Researcher: This site asks a small helical binder to solve two problems at once. Much of it is a greasy, ridged sheet that rewards snug nonpolar packing, yet its exposed strand backbone wants hydrogen-bond partners and its basic side chains want negative charge. The target is a DAN domain-containing protein from Strongyloididae, nematode worms.
Target sequence: MLKTGRGHISKKKYKKRKGKFQVSVENISSFPQYNSICKTEKINVLVNYNNCISQEITSEYCYGTCYSIFIPKILQRKIKESFQTVSSCVPVKYEIIKIRLECPNQSPDHVYRNIVKVNSCSCKQFFP
Starting binder, 64 residues, mostly two helices: NLDKEFDKGLELAIKELKEDIKELAKDYDKDDIEQSLELAEKQMRENFDLSKKKVKEIIEKEES

This is the structural model for those sequences.
Amino acid sequence: MLKTGRGHISKKKYKKRKGKFQVSVENISSFPQYNSICKTEKINVLVNYNNCISQEITSEYCYGTCYSIFIPKILQRKIKESFQTVSSCVPVKYEIIKIRLECPNQSPDHVYRNIVKVNSCSCKQFFP
Amino acid sequence: NLDKEFDKGLELAIKELKEDIKELAKDYDKDDIEQSLELAEKQMRENFDLSKKKVKEIIEKEES
Repeated sequence: MLKTGRGHISKKKYKKRKGKFQVSVENISSFPQYNSICKTEKINVLVNYNNCISQEITSEYCYGTCYSIFIPKILQRKIKESFQTVSSCVPVKYEIIKIRLECPNQSPDHVYRNIVKVNSCSCKQFFP
Repeated sequence: NLDKEFDKGLELAIKELKEDIKELAKDYDKDDIEQSLELAEKQMRENFDLSKKKVKEIIEKEES
């Protein structure tokens, strides 16, 4: 679901996405749930455009948990801030790939669409 | 406030992702790239929620 459907549709911010290009993930519920460590897993992504023949591609998905660091507040009066980092499993390498979709009975009878493909994931720390 | 800290972290991660992808894709159709970004943002949000749940479990055990 890529239409920013979180209640802001009435403003039509994404007005007129030509061709209803959508990228969706299949098989997400089949990811392993063993360790709570950041993993890069292969997934099939379905690429659609209008009445063109959909194409599946292999991409990678980030899944897992990462340790966050929370520094406890010091009871002494000199340090009142806690210094915290939050970590999560995020994409760290990506590339753009061009996909050719066949569109029978249209002119032209094909289109090229570009998608971001994730190549690897890692735990990253963010300092809020 | 743990929820607030994770929300800020997620926003930073999304901003960083968008900046990286916009530079990588500056010569490509923006509509194509935006759809792929929304998928990545959804996955990133899910992983932040998992990590936040783990931290909440640890804190609750420490307070017991």

Modeller: The nonpolar surface includes the target's Val86, Val90, Tyr94, Ile96, Val116 and Phe126, with Arg113 and Lys124 supplying positive charge. Every structure and every binding outcome we discuss is computed; none is an experimental finding.

Researcher: Take I21F plus D32L first. In the starting design, binder Ile21, in helix 1, packs on target Tyr94 and Val116. Binder Asp32, at the start of helix 2, forms a salt bridge with target Arg113 and packs on Asn114. What happens?

Modeller: The variant is predicted to weaken binding by a large margin, so the start remains the best design so far. Neither new side chain can be placed reliably. Leu32 cannot pair with Arg113's charge, which may contribute, but the two replacements are not separated.

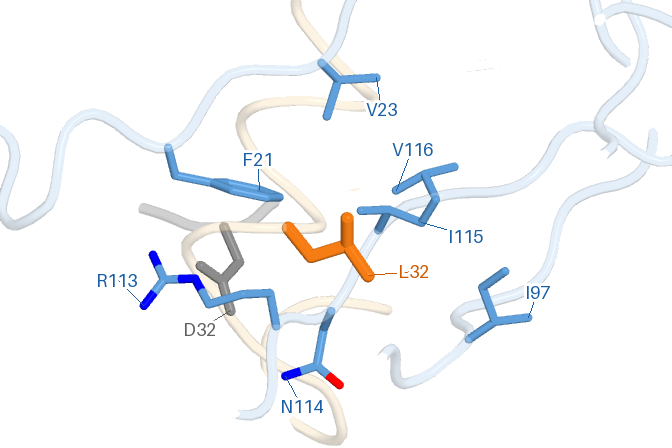
Close-up of D32L laid onto the earlier design's pose, old side chain gray, new one orange and target residues blue, including Arg113 and Asn114. These views use one predicted model apiece and draw its polar contacts as dashes; the text counts only contacts that most of the models share.

Researcher: Next is I33A plus N47Y. Ile33 packs on target Ile96, Asn114 and Val116. Asn47, midway along helix 2, uses its side chain to hydrogen-bond the backbone of Cys62 and Cys89, while its own backbone bonds to Ser88.

Modeller: That variant underperforms in silico, and the start stands. The binder adopts a different pose. Ala33 has no steady contact, while Tyr47 hydrogen-bonds to Ser59 and the backbone of Val116 and packs on Tyr61 and Val118. Tyrosine's bulk probably doesn't fit where asparagine sat, and alanine is too small to replace isoleucine's packing.

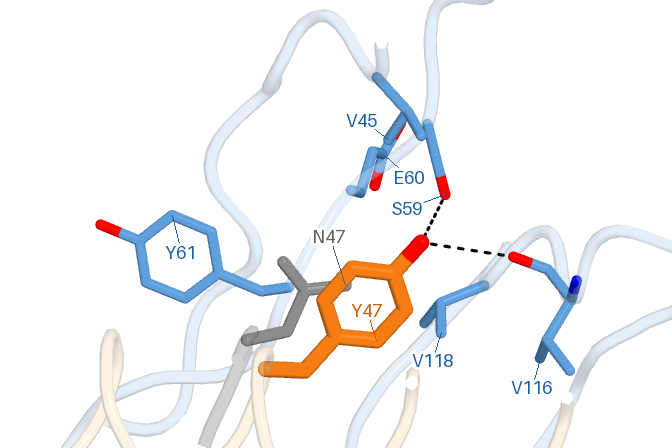
Close-up of N47Y, with the old binder laid onto the new pose and target Ser59, Tyr61, Val116 and Val118 among the residues drawn.

Researcher: What about F6Q plus D32W plus S51L? Phe6, in helix 1, packs on target Val86; Asp32 holds Arg113; and Ser51's side chain hydrogen-bonds to the backbone of Ser87.

Modeller: It is predicted to bind much more weakly, so nothing is carried forward. The model gives no trustworthy placement for the three new side chains. One plausible factor is that tryptophan, like leucine before it, brings no negative charge to Arg113.

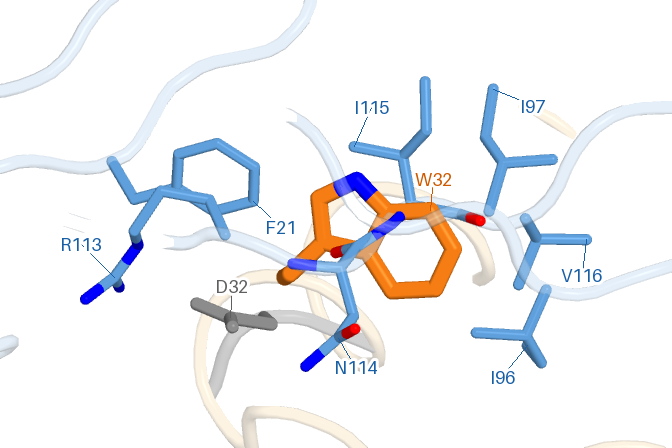
Close-up of D32W laid onto the earlier design's pose, with target Arg113, Asn114 and Val116 among the residues drawn.

Researcher: Now Q35Y plus N47M, again on the start. Gln35 only grazes target Phe21 and Gln22, and Asn47 has the backbone bonds already described.

Modeller: Predicted binding is about level with the start, which is kept. The pose shifts. Tyr35 hydrogen-bonds to the backbone of target Leu46; Met47 packs on Cys62 and Tyr63, and its backbone still bonds to Ser88. Binder Lys54 also reaches Tyr67. New packing may offset the lost side-chain hydrogen bonds.

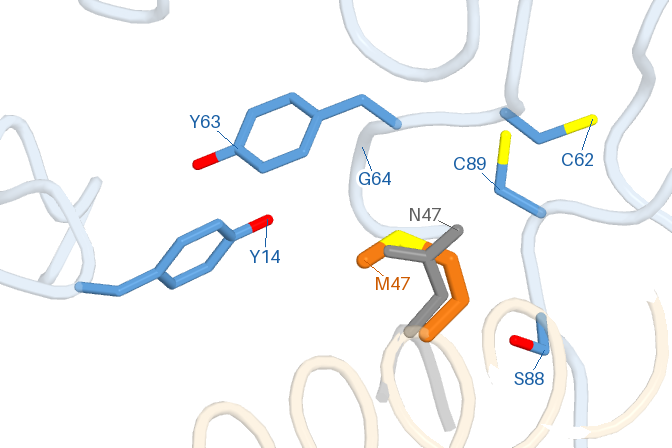
Close-up of N47M, with the old binder laid onto the new pose and target Cys62, Tyr63, Ser88 and Cys89 among the residues drawn.

Researcher: Moving toward the end of helix 2, the variant is V55Q plus E62I. Val55 makes only marginal contact with target Ser68, and Glu62 touches nothing steadily.

Modeller: This one is predicted to bind more tightly and becomes the best design so far. Gln55's side chain hydrogen-bonds to the backbone of Ser68, and Ile62 packs on Phe70. The pose shifts, bringing Lys54 and Ile58 onto Tyr67. A polar group facing backbone and a nonpolar one facing phenylalanine both make chemical sense, though their shares are unknown.

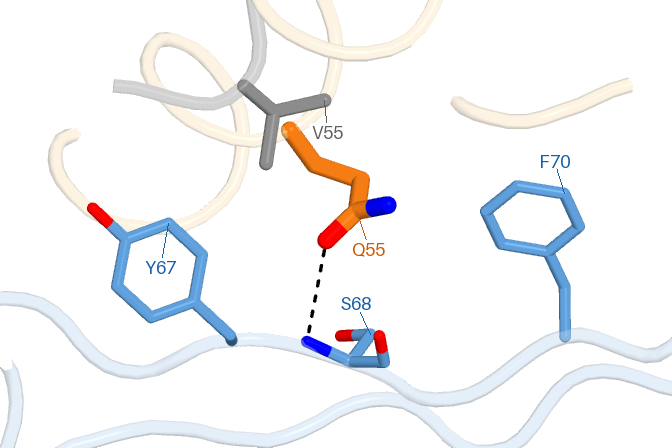
Close-up of V55Q, with target Tyr67, Ser68 and Phe70 drawn.

Researcher: On that new background, consider S36R plus F48E. Ser36 hydrogen-bonds to the backbone of Val116 and packs on it. Phe48 packs on Ser88 and Phe126, with its backbone bonded to Ser88.

Modeller: Predicted binding drops sharply, and the previous design stays. Neither replacement settles into a dependable position. Both put charge where the neighbouring target surface is largely nonpolar, a likely but unseparated cause.

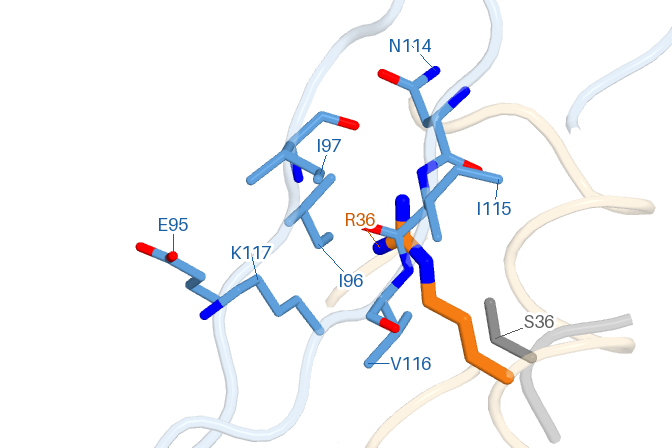
Close-up of S36R laid onto the earlier design's pose, with target Ile96, Ile115 and Val116 among the residues drawn.

Researcher: Then I21V plus S36I plus A40L. Ile21 packs on Tyr94 and Val116, Ser36 makes the Val116 contacts just mentioned, and Ala40 has no steady contact.

Modeller: The variant is predicted to strengthen binding by a large margin, so all three replacements are carried forward. Val21 keeps only Tyr94, but Ile36 packs on Ile96, Ile115 and Val116, and Leu40 on Pro91 and Val116. As the pose shifts, Leu2 gains Pro128 and Phe6 gains Gln84 and Thr85, while Glu16 loses its salt bridge with Lys124. Added nonpolar packing from helix 2 probably helps, though no single replacement can claim the gain.

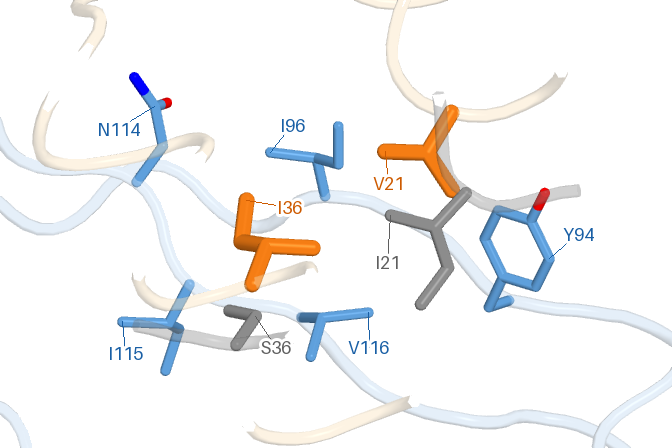
Close-up of S36I and I21V, with target Tyr94, Ile96, Asn114, Ile115 and Val116 drawn.

Researcher: From there, E5K plus L40Y plus I62L. Glu5 packs on Pro128, Leu40 on Pro91 and Val116, and Ile62 on Phe70.

Modeller: It falls far behind in silico, and the best design so far is unchanged. Lys5 still packs on Pro128 and adds Gln84; Leu62 still meets Phe70. Tyr40 hydrogen-bonds to Ser59 and the backbone of Val116, and packs on Val116 and Val118, but loses Pro91. Phe6 also gives up Gln84 and Thr85. These contacts don't account for so large a drop.

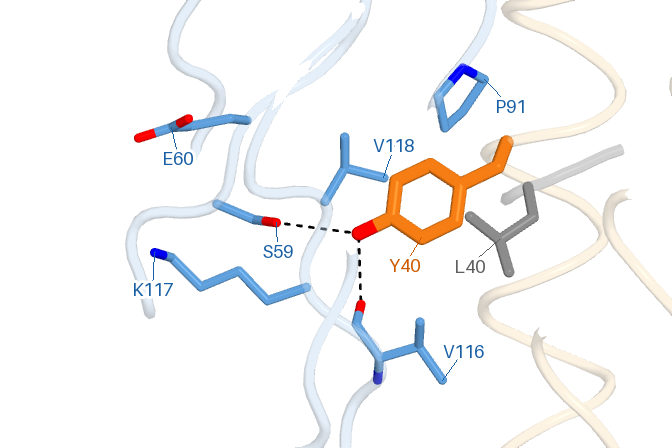
Close-up of L40Y, with target Ser59, Pro91, Val116 and Val118 among the residues drawn.

Researcher: Try E5T plus L24V plus Q43N. Glu5 packs on Pro128 and Leu24 barely meets Tyr94. Gln43 packs on Tyr61 and Pro91, with its side chain hydrogen-bonded to the backbone of Cys62.

Modeller: The prediction is weaker binding, so these replacements are dropped. Thr5 and Val24 keep much the same contacts as before. Asn43 retains the Cys62 bond and Tyr61 but loses Pro91, perhaps because its side chain is shorter. Elsewhere, Asn47 loses its bond to Cys89 and Gln55 its bond to Ile69.

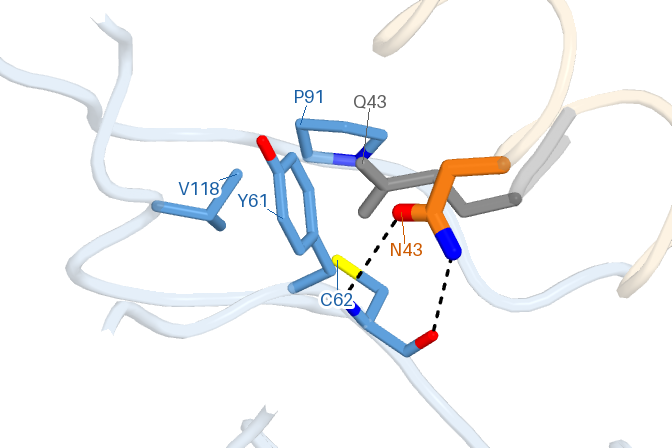
Close-up of Q43N, with target Tyr61, Cys62, Pro91 and Val118 drawn.

Researcher: Now L24R plus L39F plus E63N. Leu24 has that faint touch on Tyr94, Leu39 packs on Val116, and Glu63 packs on Ile79.

Modeller: This variant outperforms the previous best in silico and replaces it. Arg24's side chain hydrogen-bonds to the backbone of Tyr94 and packs on the residue; Phe39 packs on Ile43, Tyr61 and Val116. Asn63 barely reaches Ile79, and Asp20 gains a hydrogen bond to Tyr94. Phenylalanine's larger nonpolar surface probably contributes, but the set was tried only together.

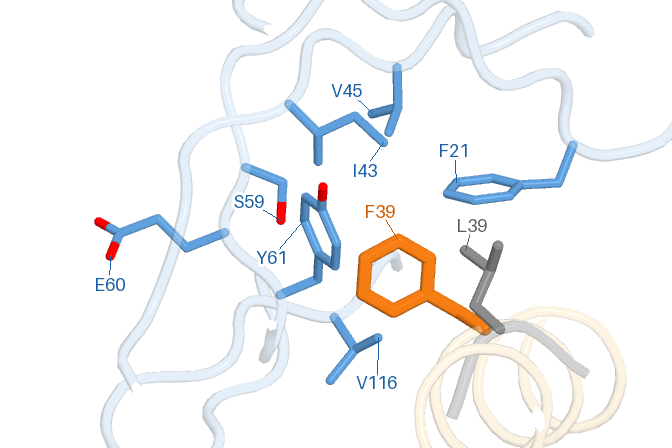
Close-up of L39F, with target Ile43, Tyr61 and Val116 among the residues drawn.

Researcher: With those in place, L10F plus Q43N. Leu10 packs on Phe126, and Gln43 has its Tyr61, Pro91 and Cys62 contacts.

Modeller: Predicted binding is weaker, and the best design so far holds. Phe10 still packs on Phe126. Asn43 again keeps Cys62 and Tyr61 but misses Pro91, and Leu50 loses Tyr63. The shorter side chain at 43 is a reasonable suspect, with Phe10 not ruled out.

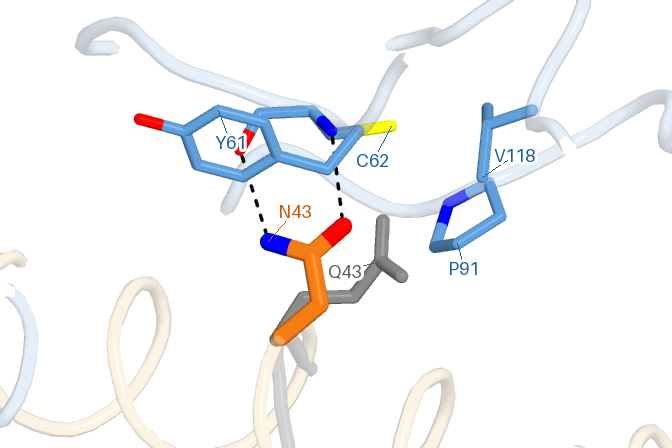
Close-up of Q43N in the L10F background, with target Tyr61, Cys62, Pro91 and Val118 drawn.

Researcher: What follows from F6Y plus A13L plus Y28D? Phe6 now packs across Gln84, Thr85, Val86, Phe126, Phe127 and Pro128. Ala13 packs on Lys124 and Phe126, and Tyr28, in the loop, on Ile96 and Asn114.

Modeller: A large predicted loss, so none is kept. Tyr6 bonds to the backbone of Gln84 but packs only on Thr85 and Val86. Leu13 keeps its partners; Asp28 keeps only Asn114. The pose shifts, and Asp29 loses its salt bridge with Arg113. Tyrosine's added polar group may suit the greasy pocket around Phe6 poorly.

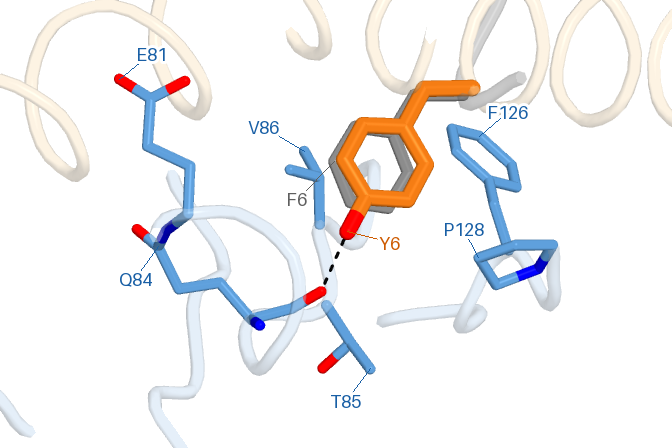
Close-up of F6Y, with the old binder laid onto the new pose and target Gln84, Thr85, Val86, Phe126 and Pro128 among the residues drawn.

Researcher: Consider D32E plus L50V. Asp32 has its salt bridge with Arg113 and hydrogen bonds to Asn114, including its backbone. Leu50 packs on Tyr63.

Modeller: The computed difference is negligible, and the existing design is retained. Glu32 reproduces all of Asp32's contacts, while Val50 packs on Tyr34 instead of Tyr63. Glutamate keeps the negative charge, which probably explains why position 32 tolerates it.

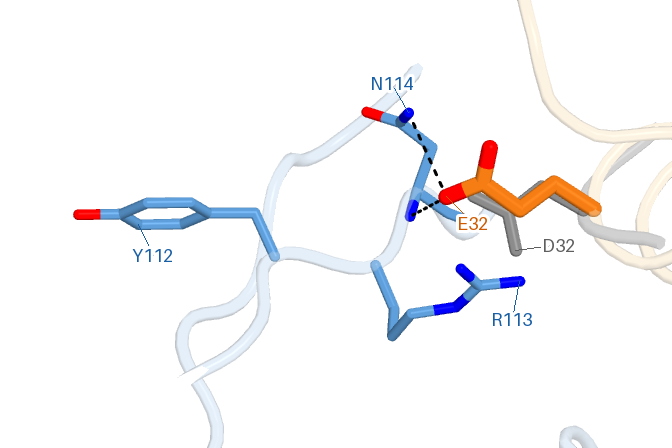
Close-up of D32E, with target Tyr112, Arg113 and Asn114 drawn.

Researcher: And R24V plus D31N plus D32P? Arg24 bonds to the backbone of Tyr94 and packs there, Asp31 lies near Arg113, and Asp32 grips Arg113 and Asn114.

Modeller: It is predicted to bind far more weakly; the earlier design survives. The new side chains have no credible placement. Two negative charges near Arg113 disappear together, a likely contributor.

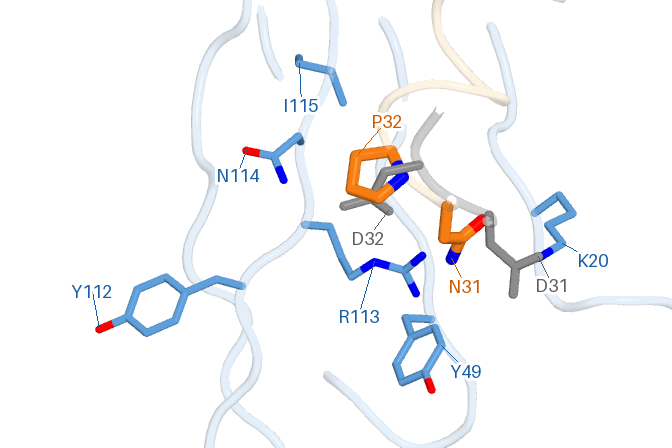
Close-up of D32P and D31N laid onto the earlier design's pose, with target Tyr49, Arg113 and Asn114 among the residues drawn.

Researcher: Next, L10I plus Q35L plus F39L. Leu10 packs on Phe126. Gln35 packs on Phe21 and hydrogen-bonds to its backbone, and Phe39 covers Ile43, Tyr61 and Val116.

Modeller: Binding is predicted to weaken greatly, so the set is rejected. Ile10 keeps Phe126 and Leu35 still packs on Phe21, without the hydrogen bond. Leu39 barely meets Ile43 and Val116, and Asn47's backbone loses Ser88. Leucine's smaller surface at 39 is one probable cost.

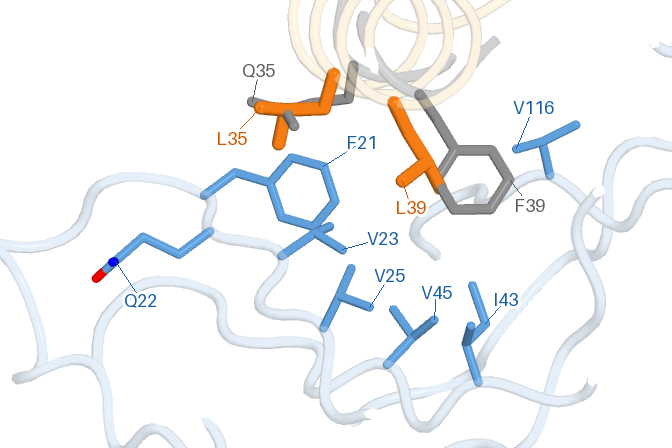
Close-up of F39L and Q35L, with target Phe21, Ile43 and Val116 among the residues drawn.

Researcher: Then V21L plus D31M. Val21 packs on Tyr94 and its backbone hydrogen-bonds to that residue; Asp31 sits near Arg113.

Modeller: This variant underperforms badly in silico and is set aside. Leu21 packs on Tyr94 without the backbone bond, and Met31 packs on Tyr49. Asp29 loses its salt bridge with Arg113. Removing Asp31's negative charge may hurt here, but leucine's part is unresolved.

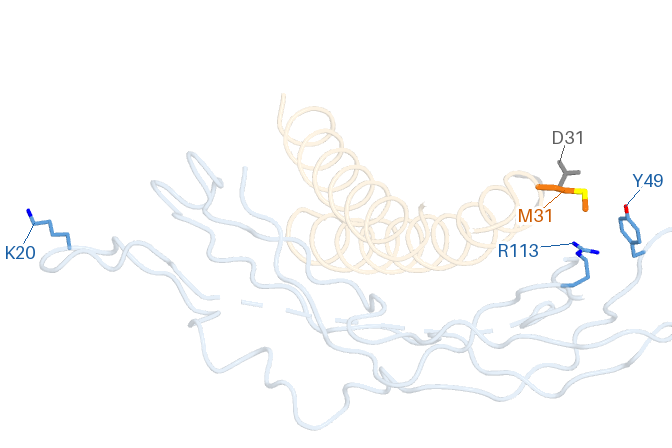
Close-up of D31M, with target Lys20, Tyr49 and Arg113 drawn.

Researcher: Consider F6N plus G9P plus I36P. Phe6 has its broad nonpolar contacts, Gly9 lightly touches Phe126, and Ile36 packs on Ile96, Ile115 and Val116.

Modeller: The predicted loss is large, leaving the best design so far in place. None of the three can be positioned with confidence. Proline tends to disrupt helices, and this variant puts one in each, while asparagine removes Phe6's nonpolar bulk.

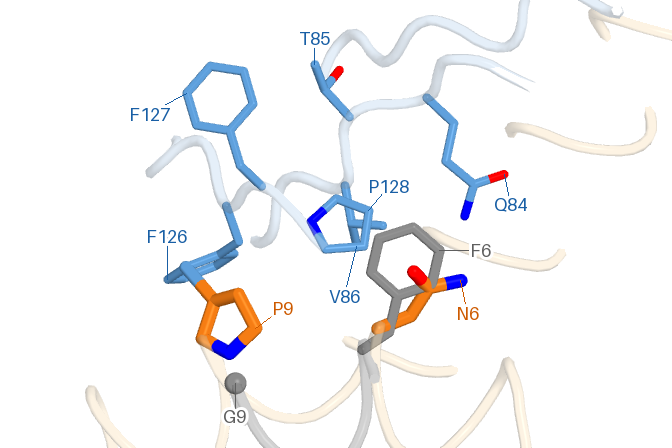
Close-up of F6N and G9P laid onto the earlier design's pose, with target Gln84, Val86, Phe126 and Pro128 among the residues drawn.

Researcher: And Q43L plus L50R plus I59V? Gln43 packs on Tyr61 and Pro91 and bonds to Cys62's backbone; Leu50 packs on Tyr63, and Ile59 on Phe70.

Modeller: Predicted binding is essentially unchanged, so the replacements are not adopted. Leu43 packs on Tyr61, Cys62 and Pro91 but cannot make the hydrogen bond. Arg50 and Val59 keep their partners. Leucine's packing may compensate for the lost bond.

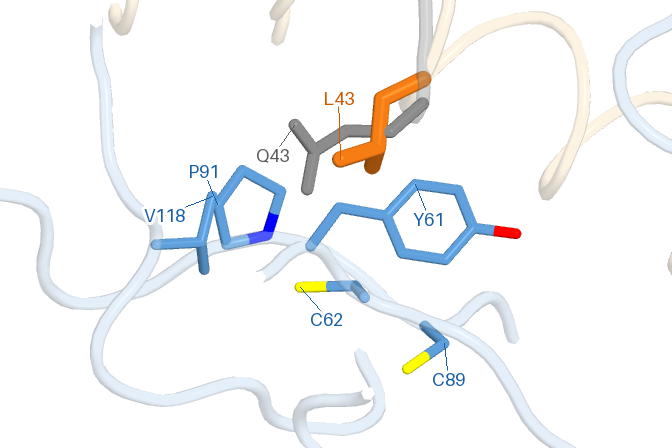
Close-up of Q43L, with target Tyr61, Cys62, Cys89 and Pro91 among the residues drawn.

Researcher: Which design finishes on top?

Modeller: The one carrying I21V, L24R, S36I, L39F, A40L, V55Q, E62I and E63N, predicted to bind far more tightly than the start.
Final binder: NLDKEFDKGLELAIKELKEDVKERAKDYDKDDIEQILEFLEKQMRENFDLSKKKQKEIIEKINS

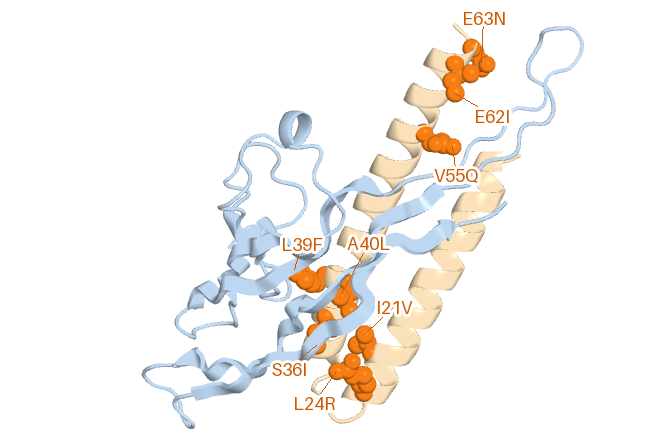
The whole final complex, target pale blue and binder pale orange, with side chains that differ from the start as orange spheres.

Researcher: So what does this target want from a binder?

Modeller: The predictions favor nonpolar side chains along the face of helix 2: isoleucine at 36, phenylalanine at 39 and leucine at 40, against Ile96, Val116 and their neighbours. Arginine or proline at 36, leucine at 39 and tyrosine at 40 all appear in variants with large predicted losses. In helix 1, Phe6 looks worth keeping, since glutamine, tyrosine and asparagine there all sit in poor variants. So do phenylalanine and leucine at 21, where valine is the better-supported choice.

Researcher: And the polar positions?

Modeller: Position 32 seems to need an acid facing Arg113: glutamate holds level, while leucine, tryptophan and proline accompany large losses. Arg24 and Gln55 offer side-chain hydrogen bonds to target backbone. At 43, reach seems to matter more than polarity, as leucine is tolerated but asparagine twice accompanies weaker predictions. Asn47 bonds to strand backbone; methionine is tolerated there, whereas tyrosine comes with a changed pose and a loss. Near the end of helix 2, Ile62 suits Phe70. Position 50 looks permissive.

Researcher: What should be avoided?

Modeller: Charge facing the greasy strands, loss of the acids near Arg113, and proline within the helices. Because every variant combines replacements, these are leanings for each position, not proofs.